# Editing a minibinder for a Gracilibacillus SLAP domain protein

The target is a SLAP domain-containing protein from Gracilibacillus.

Target sequence: MQTLVLEEAWERTISEQDHQDIITIFNKTKEARKKIIPIRSAFNHRDDLLITVLLHNFADTKLDLRNVTIQLLQEDETLATQHFQDNRLLLDPATSMPWTFIFPENSYSSLENFDKHSYQMIMIP

Starting binder: MNEFEKLLKELREEVKTKPSEELFELLGKYVKKLYKALDEAKKYSEETKKKVREEVDEILDEYDKQPNLEKESIFFVIDLIEEVFEKYGVVKR

All structures and outcomes here are computed rather than measured, and real binding may differ.

## The binder's loop and nearby helices

Problem: Is the E25D/Q66I variant predicted to bind more strongly or more weakly than the starting sequence?

Solution: More strongly, and it becomes the parent sequence. I66 gives up glutamine's hydrogen bond to target T13 but extends its packing from W10 to A9 and I14. D25 lets go of target A42, F43 and K116, so the better hydrophobic fit at 66 is the likelier source of the gain.

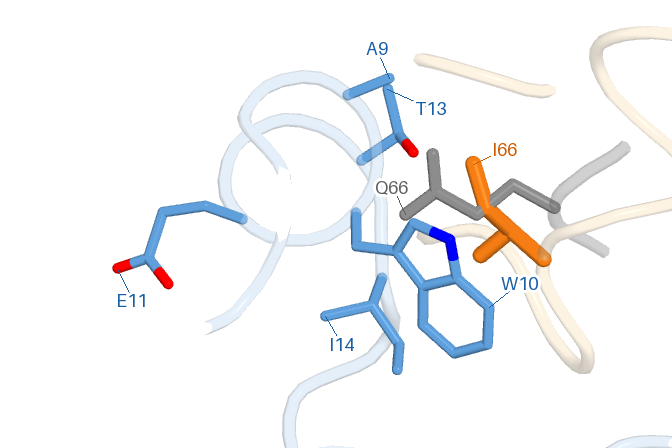
Q66I beside target A9, W10, T13 and I14, with the old side chain gray, the new one orange and target residues blue. In every panel, a dashed line is a polar contact in that particular model; the text follows the consensus of the predictions, so the two can differ.

Problem: Does K65R/E70D improve predicted binding?

Solution: Yes, and both edits join the parent sequence. R65 trades lysine's contacts with target D86 and I102 for a salt bridge to E7 and packing against W99, which may suit arginine's broad, flat tip. D70 keeps the backbone hydrogen bond to target T13.

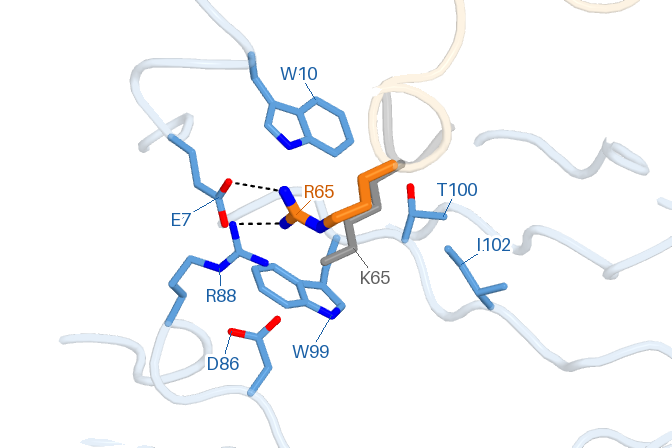
K65R among target E7, D86, R88, W99 and T100.

## Around target H45, R46 and R88

Problem: What is the call on D57T/E62L: keep, cut or indifferent?

Solution: Cut; predicted binding worsens sharply. On helix 3, T57 loses a hydrogen bond to target H45 and a salt bridge to R46, while L62 loses the bridge to R88. These arginines probably favor acidic partners.

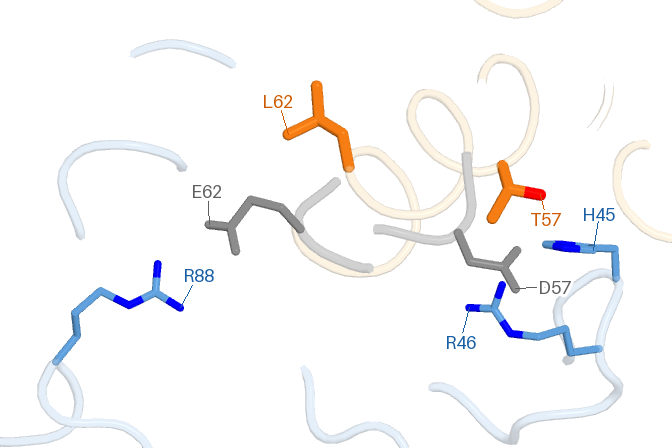
D57T/E62L with target H45, R46 and R88.

Problem: What happens to binding when the binder carries V56S/S73M?

Solution: It is predicted to deteriorate greatly. M73, on helix 4, loses serine's contact with target T13, and salt bridges to target E7 and R88 disappear. Neither residue at 56 holds the target, so any effect there may come through the binder's fold.

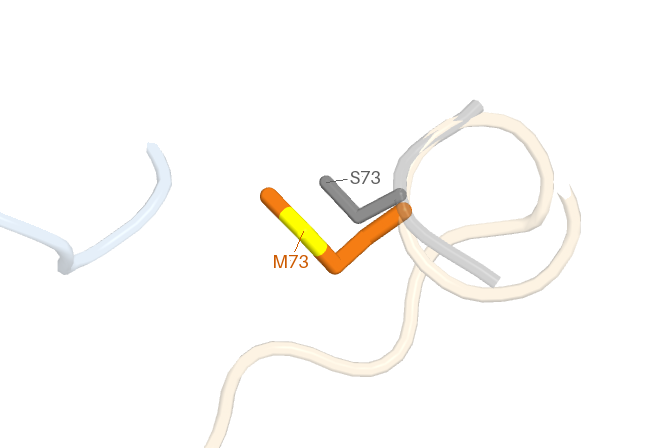
S73M, with the old binder laid onto the new pose and no target residue near enough to draw.

Problem: Should E62A/R65E be avoided?

Solution: Yes, predicted binding drops. E65 takes over the salt bridge to target R88 that A62 cannot make, but leaves E7 and W99 and sits near the like-charged D86. That exchange apparently falls short.

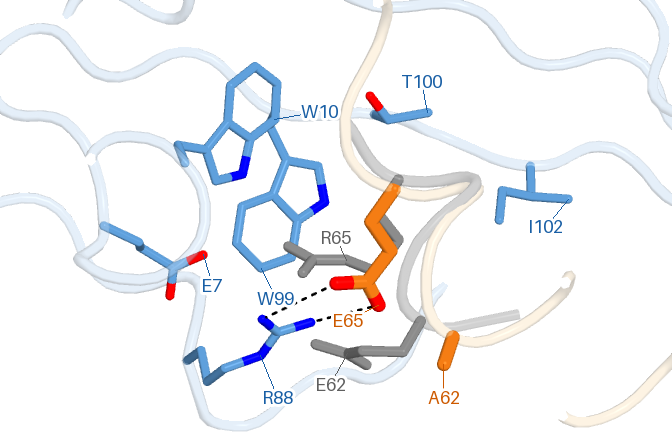
E62A/R65E near target E7, R88 and W99.

Problem: Is K32N/D57W predicted to be stronger or weaker than the parent sequence?

Solution: Much weaker. N32, on helix 2, swaps packing against target H45 for a hydrogen bond to its backbone. W57 still lies against target R46 but loses the salt bridge and the bond to H45, suggesting that bulk cannot replace charge here.

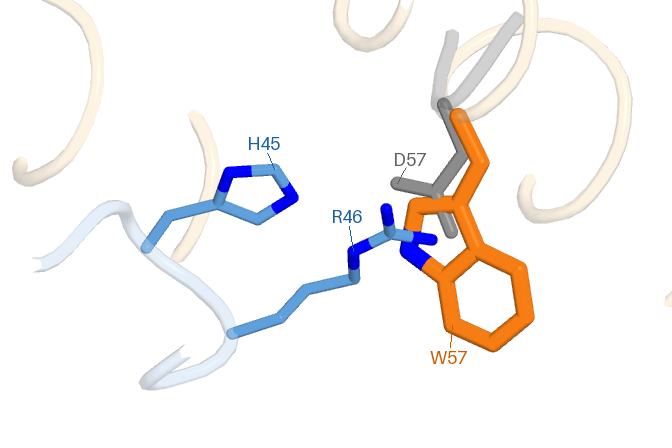
D57W beside target H45 and R46.

## The binder's loop and helix 2

Problem: Does D64E/N68Y improve predicted binding?

Solution: No, it makes it far worse. E64 adds a salt bridge to target R46 but leaves L50. Y68 spreads across target W10, I39, R40 and T52 while losing the hydrogen bonds to S15 and D18, which may have anchored the loop.

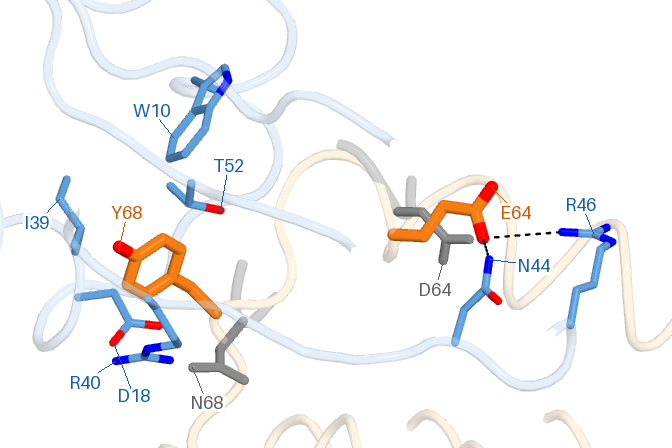
D64E/N68Y with target W10, D18, R40, N44 and R46.

Problem: Keep, cut or indifferent on F24V/N68S?

Solution: Cut; modelled binding falls steeply. V24, on helix 2, no longer reaches target N44 and L50. S68 still hydrogen-bonds to target S15 and D18, though it packs less, so the missing ring may be the larger cost.

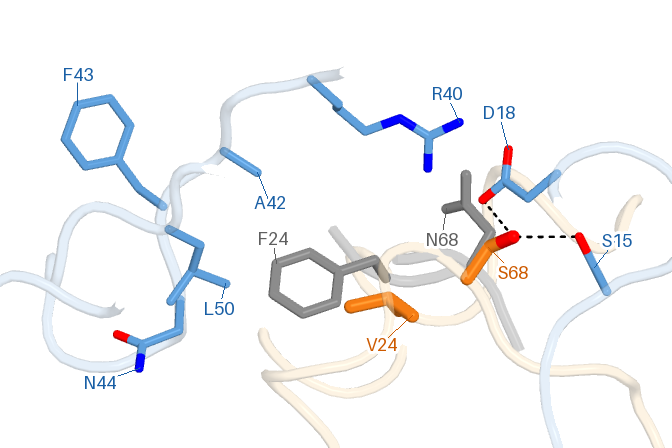
F24V/N68S with target S15, D18, N44 and L50.

Problem: What happens to binding with Y35F/D70E?

Solution: It is expected to stay level, and the parent sequence stands. F35 rests against target H45 as tyrosine does, so the hydroxyl seems dispensable. E70 keeps the backbone bond to target T13 and adds some packing there.

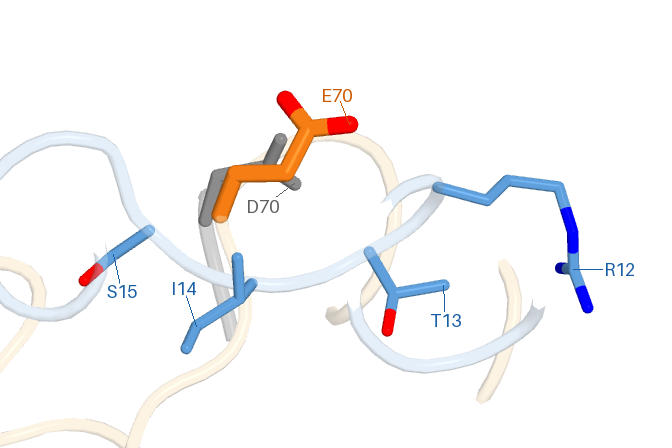
D70E beside target T13 and its neighbors.

## Near target W99, N44 and H45

Problem: Should K32S/R65F be avoided?

Solution: Yes, predicted binding drops heavily. S32 only grazes target H45. F65 keeps the backbone bond to target T100 and meets I102, but abandons E7 and W99. Either edit could be responsible.

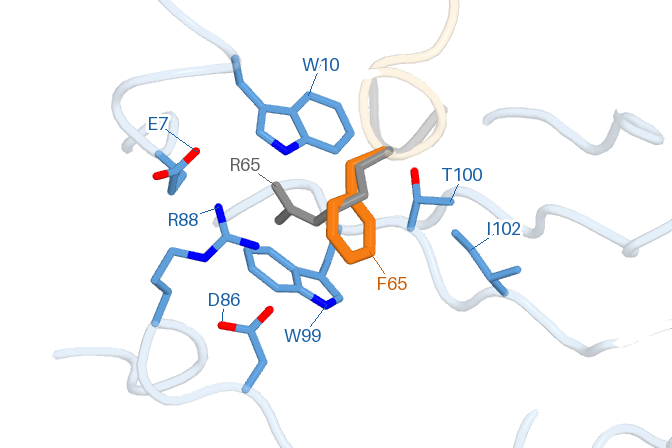
R65F among target E7, W99, T100 and I102.

Problem: Is R65E/I66V predicted to bind more strongly or more weakly than the parent sequence?

Solution: More weakly. E65 pairs with target R88, but binder E62 loses that bridge, and the new carboxylate probably repels target E7. The smaller V66 retains target W10 and I14 but misses A9.

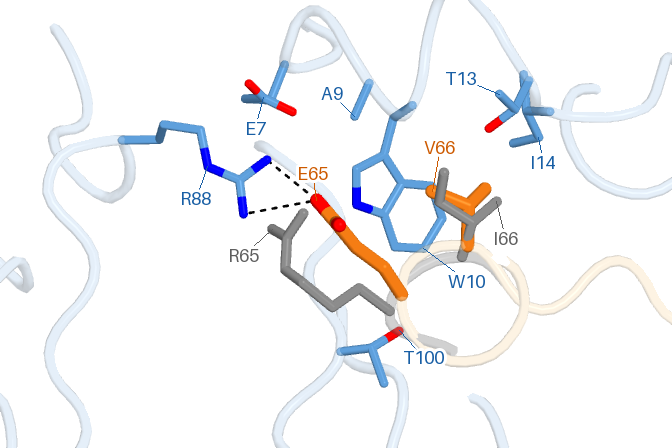
R65E/I66V with target E7, A9, W10, I14 and R88.

Problem: Does F24K/V31L improve predicted binding?

Solution: No, it makes it much worse. L31 preserves valine's contact with target H45, whereas K24 loses N44 and L50. A flexible, charged chain is probably a poor substitute for the ring.

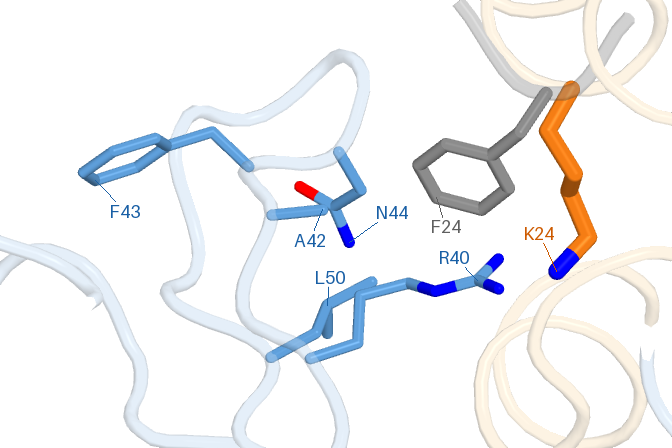
F24K near target F43, N44 and L50.

Problem: What is the call on D64F/R65M?

Solution: Cut; computed binding worsens. F64 cannot make aspartate's hydrogen bond to target N44 and only brushes L50. M65 stays against target W99 but has no charge for E7. The lost polar contacts may explain the decline.

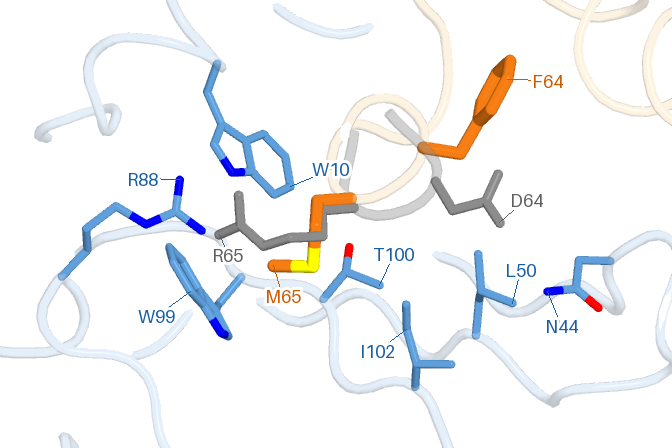
D64F/R65M with target N44, L50, W99 and T100.

Problem: What happens to binding when the binder carries F24H/G28S?

Solution: It is predicted to hold about level, so neither edit is carried forward. H24 leaves target L50 but keeps a ring against N44 and hydrogen-bonds to the F43 backbone. S28 fits more closely against target H45. These gains may offset the loss.

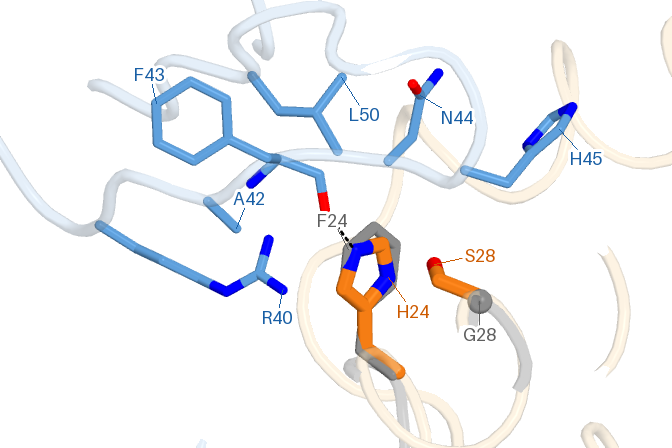
F24H/G28S with target F43, N44, H45 and L50.

Problem: Should D64Y/R65H be avoided?

Solution: Not necessarily; it is predicted to be neutral, and the parent sequence stays. H65 gives up target E7 and W99 for I102 and further hydrogen bonding to the T100 backbone. Y64 lies against target N44, H45 and L50 and hydrogen-bonds to H45, which may compensate.

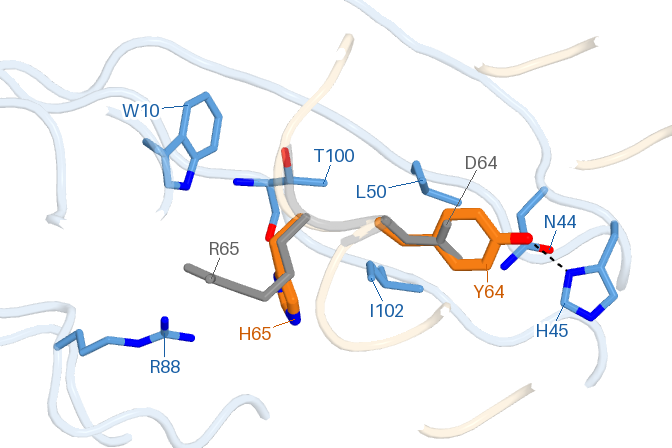
D64Y/R65H with target N44, H45, L50, T100 and I102.

## Target H45, S15 and D18

Problem: Is V31A/N68Q predicted to be stronger or weaker than the parent sequence?

Solution: Far weaker. A31 nearly loses touch with target H45. Q68 still hydrogen-bonds to target S15 but releases D18, perhaps because its extra length misplaces the amide.

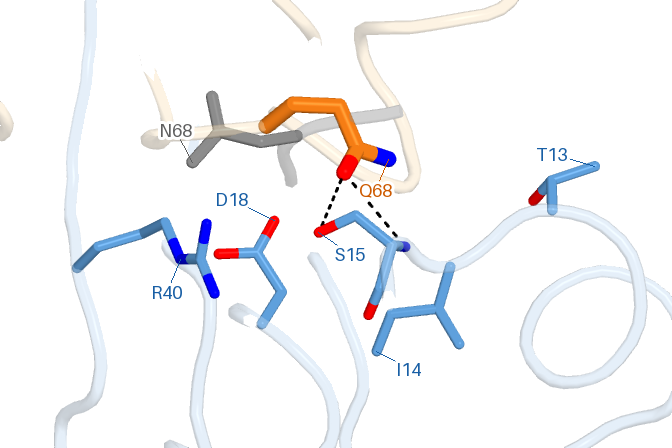
N68Q beside target S15 and D18.

## What this target wants

The best design carries E25D/K65R/Q66I/E70D. It is predicted to bind far better than the start, with a confidently modelled interface.

Final binder: MNEFEKLLKELREEVKTKPSEELFDLLGKYVKKLYKALDEAKKYSEETKKKVREEVDEILDEYDRIPNLDKESIFFVIDLIEEVFEKYGVVKR

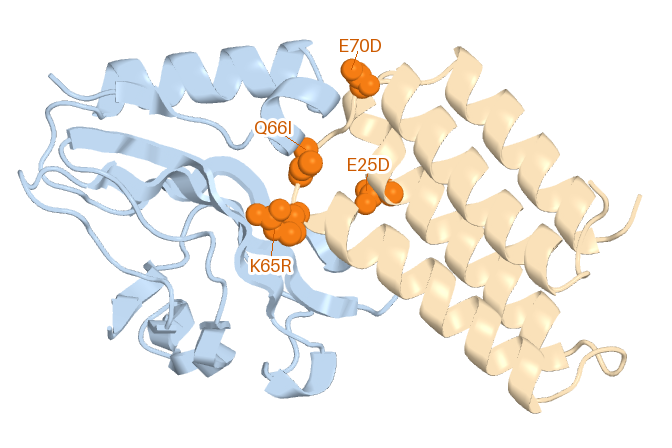
The final complex, with the target pale blue, the binder pale orange and side chains that differ from the start as orange spheres.

Because edits come in pairs, preferences at single positions are inferences. The predictions favor acidic binder residues at 57 and 61 facing target R46, and at 62 facing R88. They favor arginine at binder position 65, reaching target E7 and W99, and isoleucine at 66, against A9, W10 and I14. In the binder's loop, P67 rests on target W10, R40 and T52, while asparagine at 68 hydrogen-bonds to S15 and D18.

Binder V31, K32, Y35 and L60 surround target H45. Near target N44 and L50, the predictions favor a ring at binder position 24 and a hydrogen-bonding residue at 64, either aspartate or, alongside H65, tyrosine. Phenylalanine at 35 and glutamate at 70 appear tolerated.

The predictions argue against removing the binder's acids at 57 and 62, making 65 acidic, losing the ring at 24, shrinking 31 or 32, replacing N68, or combining serine at 56 with methionine at 73.